Engineer: Which surface of thioredoxin does this nanobody cover? Here are the starting sequences.

Target: MSTHEITLENFGATVEQDGIVLLDFWAGWCGPCRQFAPVFDKAAQAHPDITFGKIDTEAQQQLAGSLGIRSIPTLMAFRDGVLVFNQPGALPAAQFEQLIDAVEGLDMDEVRAEIAKSESDQASS

Nanobody: QVKLQESGGGLVQPGESLTLSCAVSVRISSILFMGWYRQAPGKQREMVASILGKKFLIYLDSVKGRFTVSRDNTKNTVKLQMNSLKPEDTAIYYCNAGRYRGGGVENYWGQGTQVTVSS

The predicted pose of the binder on its target:
Amino acid sequence: MSTHEITLENFGATVEQDGIVLLDFWAGWCGPCRQFAPVFDKAAQAHPDITFGKIDTEAQQQLAGSLGIRSIPTLMAFRDGVLVFNQPGALPAAQFEQLIDAVEGLDMDEVRAEIAKSESDQASS
Amino acid sequence: QVKLQESGGGLVQPGESLTLSCAVSVRISSILFMGWYRQAPGKQREMVASILGKKFLIYLDSVKGRFTVSRDNTKNTVKLQMNSLKPEDTAIYYCNAGRYRGGGVENYWGQGTQVTVSS
């Protein structure tokens, strides 16, 4: 199973779909990105029910900028259109599988309820 | 202004234990991401132990079974219990917390606390 190239044009449709979408933000000059790429690619082969997308930050500077990407590699996870993980850095293969398992295990009703509570807490000052 | 304040770092002997604590200055969502990263000189920052959502723990393999991450949502604190410390655990440890804000996730980082395990 191959990974998908993500651009400004297809980003929205990709992340809004039901299920899990994992995004790897990378660039060719980035040594740690090259080390993470085989980990990401192998996970894509092992998880055909998950969408694995790669964003070349040199080719997609406007997209990366609008998403607040300040360092690479950066890994994002969406589940059912909700951003549930956004952290800089690569993960070793076993740790990445733990992340995938965690995202698969989330109760999205609980996630949405906690997001609503967090927004209420911030509004109440 | 959200601030993260780490405490509990120090110099220890191999095999000893430390508890790191991280206090968050404002309320944060408990369901996104909270945890600990570390960075040794000349190395990349790596995720050590983290909590996704309320109960999903994510550990670096080399610390699994020795380190335990936990949080107290009432006090908005995250703790890292580090047992059986080894010289390779020497690093600056950073607290990280993420909360949902305005359709995205804002990440907050502490200034770091040094953990040194003598060889």

Analyst: It covers a largely hydrophobic strand, target L83 to Q87, and the helical surface running from target Q95 to Q122. Numbering is sequential along each chain, with no antibody scheme. All structures and binding outcomes here are computed, and none has been measured.

Engineer: I'm planning to introduce I31N/I58F/Y100V. What happens to binding?

Analyst: Predicted binding falls sharply. In the starting design, binder I31 has no stable contact, I58 in CDR2 lies against target Q95, Q98, L99 and A102, and Y100 in CDR3 rests on target I115. The mutant has no reliable pose, so I can't single out a replacement.

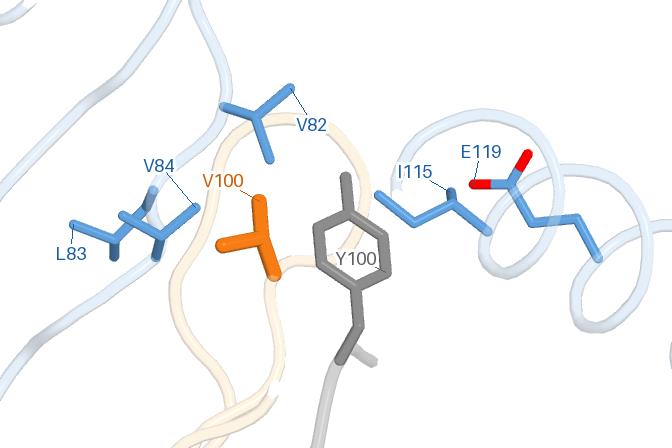
Y100V near target V82, L83, V84, I115 and E119, with the old side chain gray, the new one orange and target residues blue. Each close-up shows one of several predicted models, with close polar atoms joined by dashes; the text follows the consensus of the predictions, so the two can differ.

Engineer: Can F33W/Y100R be regarded as beneficial?

Analyst: No, it is predicted to be detrimental. In CDR1, W33 adds target V84 and N86 to the F85 and Q87 that F33 touches. Binder R100 still meets target I115 but loses the tyrosine's backbone hydrogen bonds to target S118 and Q122, which may outweigh the extra packing.

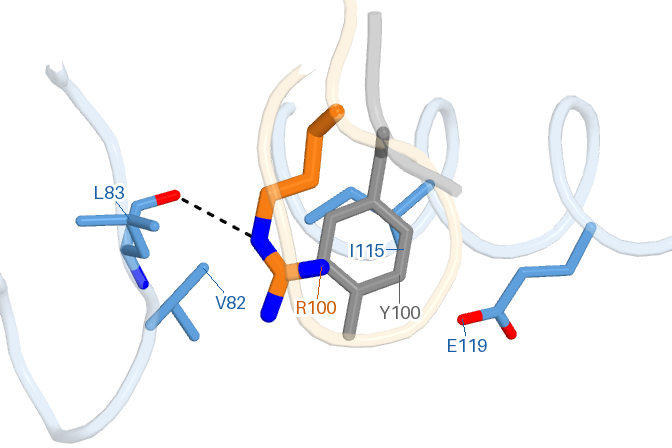
Y100R beside target V82, L83, I115 and E119.

Engineer: Would ordering S29P/Y100R give me a better binder?

Analyst: No, a worse one, by prediction. In CDR1, proline gives up the serine's faint contact with target E114 and S118. Binder R100 bonds to the target L83 backbone but again loses both original hydrogen bonds. Arginine is the shared suspect in these two mutants, though it never appears alone.

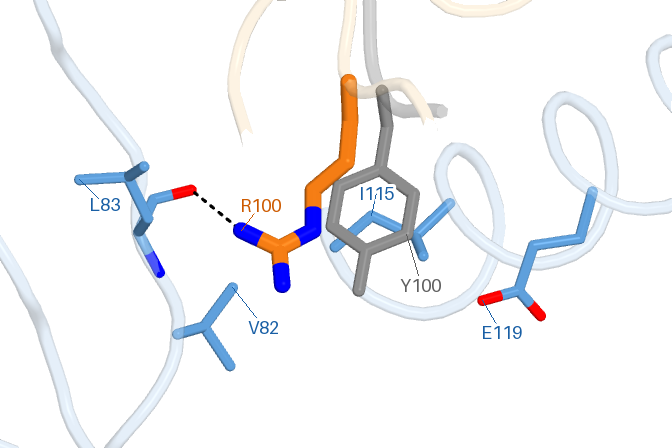
Y100R near target V82, L83, I115 and E119.

Engineer: Does S30H/F56N/G102R make this a weaker binder?

Analyst: No, it is predicted to be far stronger, and becomes the running best. Binder S30 only grazes target E114, whereas H30 hydrogen-bonds to target E114 and D121 and lies against K117 and S118. In CDR2, N56 keeps target A102 and G105 but releases L106. In CDR3, R102 reaches target Q122, adding packing and a backbone hydrogen bond where glycine has no stable contact. Better anchoring on that helix may explain the gain, but the credit belongs to the set.

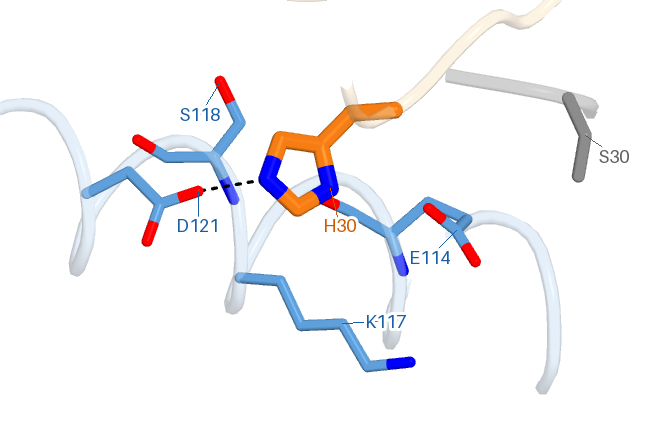
S30H with target E114, K117, S118 and D121, the old binder overlaid on the new pose.

Engineer: Can you tell me whether H30Y/I58K damages the interface?

Analyst: Yes, predicted binding suffers badly. The mutant has no dependable pose, so the new contacts are unknown. It removes the histidine that bonds to target E114 and D121, and puts a charge where binder I58 covers target L99 and A102. Either could be costly.

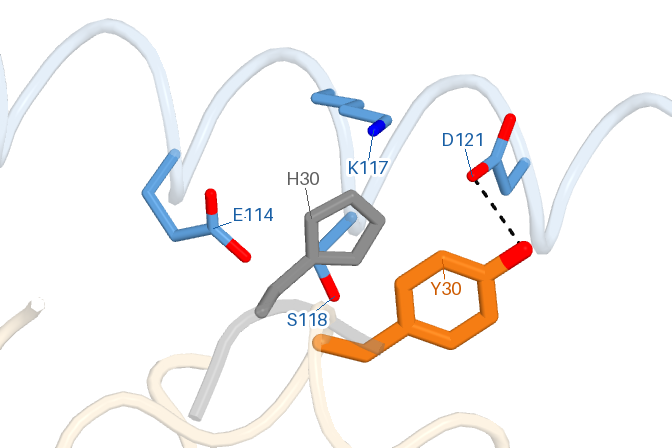
H30Y near target E114, K117, S118 and D121.

Engineer: Is L52D/N96L harmful or helpful to the complex?

Analyst: Very harmful, the predictions say. Binder L52 in CDR2 sits on target A102, V103 and L106, an oily patch ill suited to aspartate. Leucine also cannot reproduce the side-chain hydrogen bonding of N96, in CDR3, with target Q87. No credible pose emerges, so both explanations are inferences.

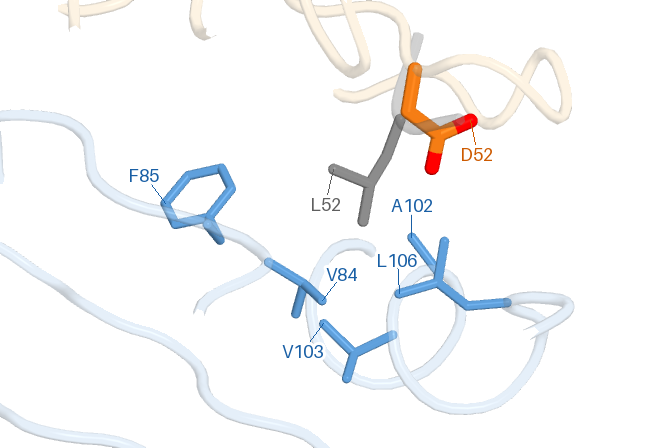
L52D among target V84, F85, A102, V103 and L106.

Engineer: What happens to binding if I introduce I58L/Y100W/N107H?

Analyst: It is expected to decrease. Binder L58 keeps target Q98 and L99 but loses Q95 and A102. W100 retains the hydrogen bonds that Y100 now makes to target L83 and S118, yet trades target V82 and V111 for packing on L83 and V84. In CDR3, H107 still bonds to the target N86 backbone but merely rests on Q87, which loses its bonds to both binder N107 and N96. Poorer packing and fewer hydrogen bonds may both matter.

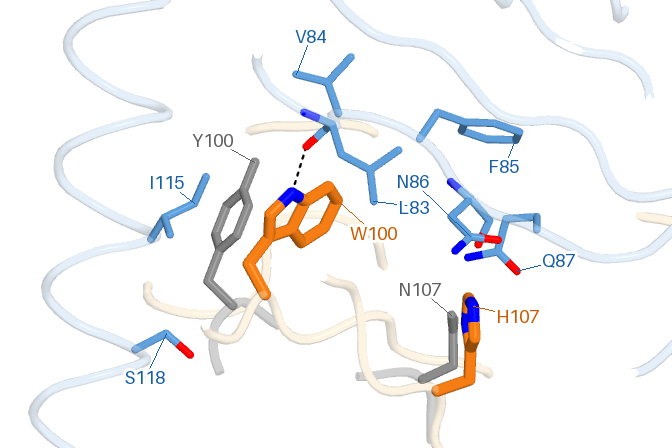
Y100W/N107H with target L83 to Q87, I115 and S118.

Engineer: Would L32Q/R101S be beneficial?

Analyst: Yes, it is predicted to help, and it becomes the running best. In CDR1, L32 rests on target V84, while Q32 only brushes target L106, V111 and E114. In CDR3, S101 retains little of the arginine's contact with target Q122, and binder R102 lets go of that residue too. These contacts don't explain the gain.

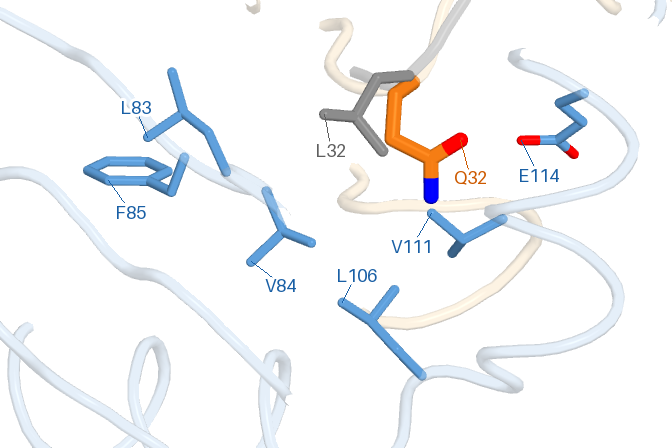
L32Q near target L83, V84, F85, L106, V111 and E114.

Engineer: Would ordering H30S/V105L give me a better binder than I have now?

Analyst: Yes, a better one by prediction, and the new running best. Restoring binder S30 gives up contact with target S118 and D121, so the histidine is dispensable here. In CDR3, V105 scarcely reaches target L83 and N86, whereas L105 lies along L83 to N86 and bonds to N86 through its backbone. The longer hydrophobic side chain plausibly suits this strand. Binder R102 also regains its bond to target Q122.

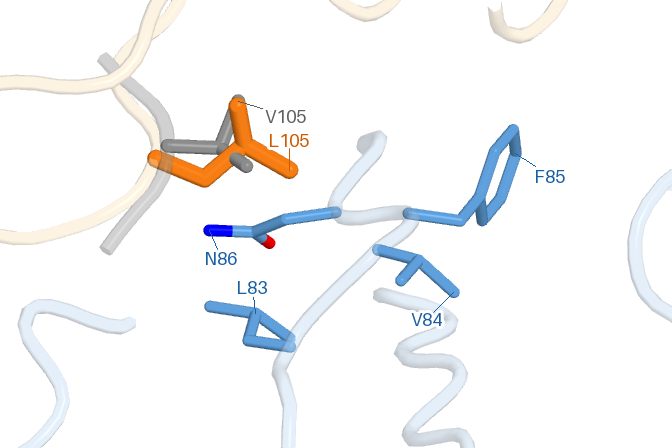
V105L along target L83, V84, F85 and N86.

Engineer: Does N96T/R99K weaken the binder?

Analyst: No, predicted binding is about unchanged, so the running best stays. Binder T96 loses the asparagine's hydrogen bond to target Q87, suggesting that bond is expendable. In CDR3, K99 just skims target S118, where R99 has no stable contact.

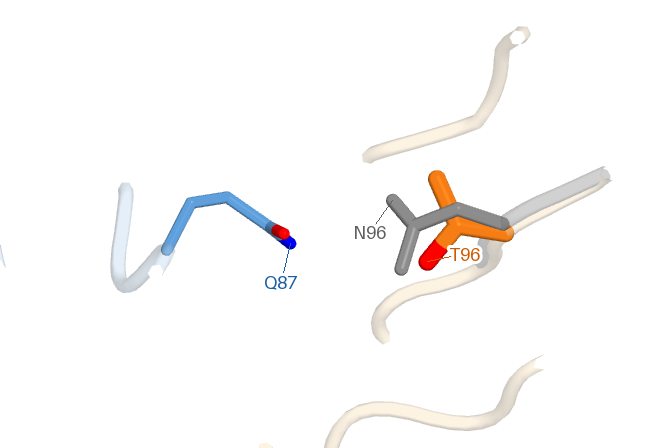
N96T beside target Q87.

Engineer: Does G53P/L57I damage the interface?

Analyst: Yes, predicted binding suffers heavily. In CDR2, P53 presses on target L106, which glycine hardly touches, and I57, like leucine, only grazes target Q98. Elsewhere, binder F33 leaves target F85 and Q87, and Q32 loses a bond it makes to the target V84 backbone in the running best. Proline's rigidity may disturb how the neighbouring loops sit.

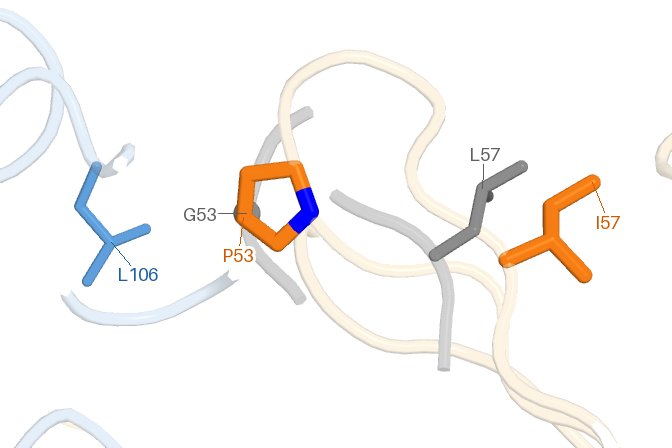
G53P/L57I with target L106.

Engineer: Is F33W/R102S harmful or helpful?

Analyst: Harmful, as modelled. Binder W33 adds target N86 to F85 and Q87, while S102 hydrogen-bonds to target Q122 without the arginine's packing. Binder Y100 and L105 lose their backbone bonds to target S118 and N86. Both tryptophan-33 mutants fare worse, perhaps through crowding, but each carries another replacement.

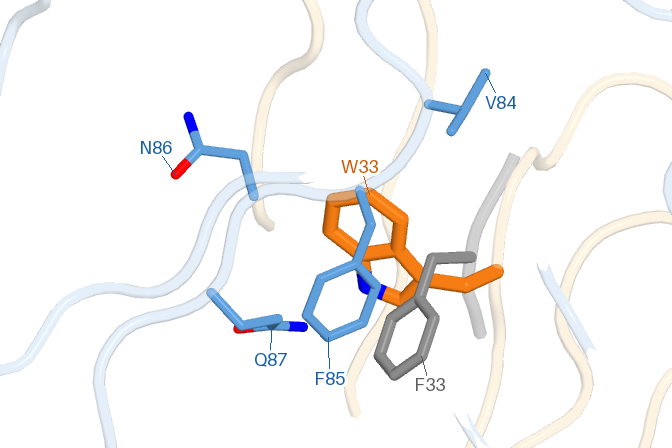
F33W against target V84, F85, N86 and Q87.

Engineer: Suppose I introduce I58V/N96S. What happens to binding?

Analyst: It is predicted to stay put, and the running best stands. Binder V58 keeps target Q95 and Q98 but loses L99 and A102. Valine branches near the backbone as isoleucine does, which may be why it is tolerated. Binder S96 drops the hydrogen bond to target Q87, again without evident cost.

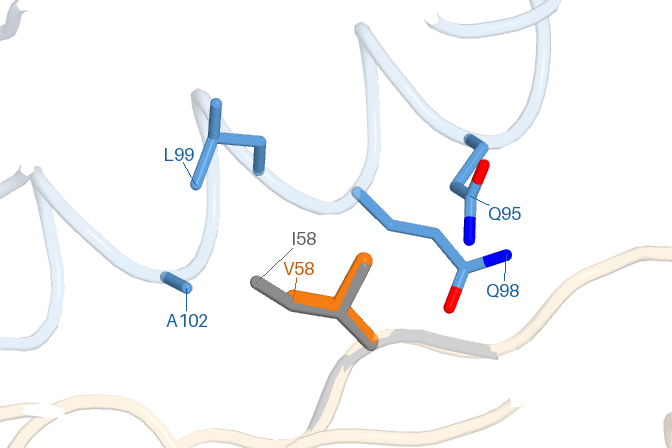
I58V facing target Q95, Q98, L99 and A102.

Engineer: Can Y59T/Y100L be counted as beneficial?

Analyst: No, it is computed to be detrimental. In CDR2, T59 preserves the tyrosine's backbone bond to target Q98. Binder L100 still covers target V111 and I115 but loses the bonds to target L83 and S118, suggesting that hydrophobic contact alone falls short there.

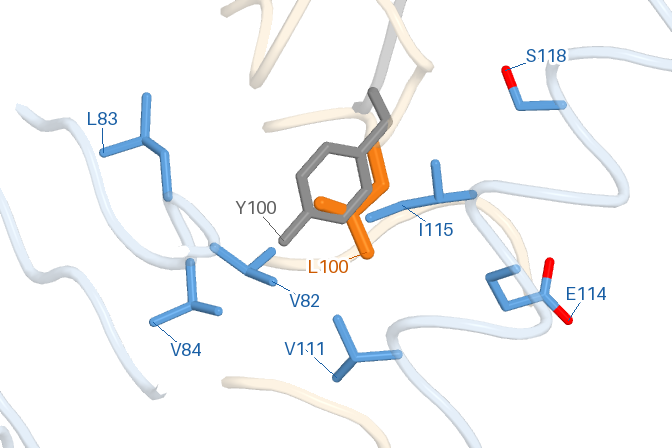
Y100L among target V82, L83, V84, V111, E114, I115 and S118.

Engineer: Would ordering R27Y/L57E/Y59W give me a better binder?

Analyst: No, the prediction is for a worse one. In CDR1, Y27 removes a positive charge near target K117 but finds no stable contact. Binder E57 remains marginal at target Q98, and W59 keeps the backbone bond to it. The loss may arise indirectly, since binder Q32 and F33 come away from the target strand.

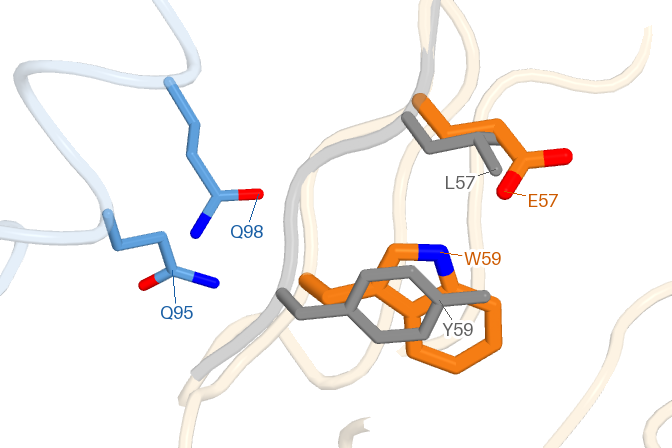
Y59W and L57E near target Q95 and Q98.

Engineer: Which design comes out best overall?

Analyst: The one carrying L32Q/F56N/R101S/G102R/V105L, with position 30 back to serine. It has a confident modelled interface and is predicted to bind far better than the start.

Final design: QVKLQESGGGLVQPGESLTLSCAVSVRISSIQFMGWYRQAPGKQREMVASILGKKNLIYLDSVKGRFTVSRDNTKNTVKLQMNSLKPEDTAIYYCNAGRYSRGGLENYWGQGTQVTVSS

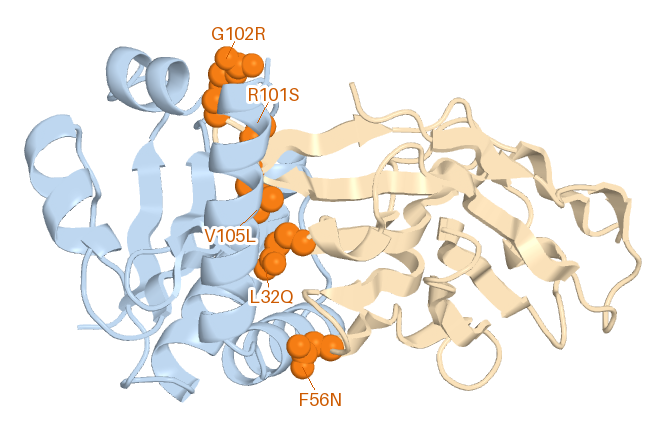
The final complex, with the target pale blue, the binder pale orange and side chains that differ from the start as orange spheres.

Engineer: So what does this target want from a binder?

Analyst: The predictions favor hydrophobic cover with hydrogen bonds around it. On the target strand, that means binder F33 and L105 for packing, and polar Q32, Y37 and N107 for bonding. Against target Q95 to L106, they favor nonpolar M47 and L52, with isoleucine or valine at binder 58. Binder Y100 bridges the strand and the helix at target I115, and every mutant replacing it fares worse, while R102 holds target Q122. Binder 96 accepts asparagine, serine or threonine.

They argue against charge at binder 52 or 58, larger rings at 33 or 58, proline at 53, and anything that pulls F33 off the strand. Those warnings remain inferences, because every mutant combines replacements.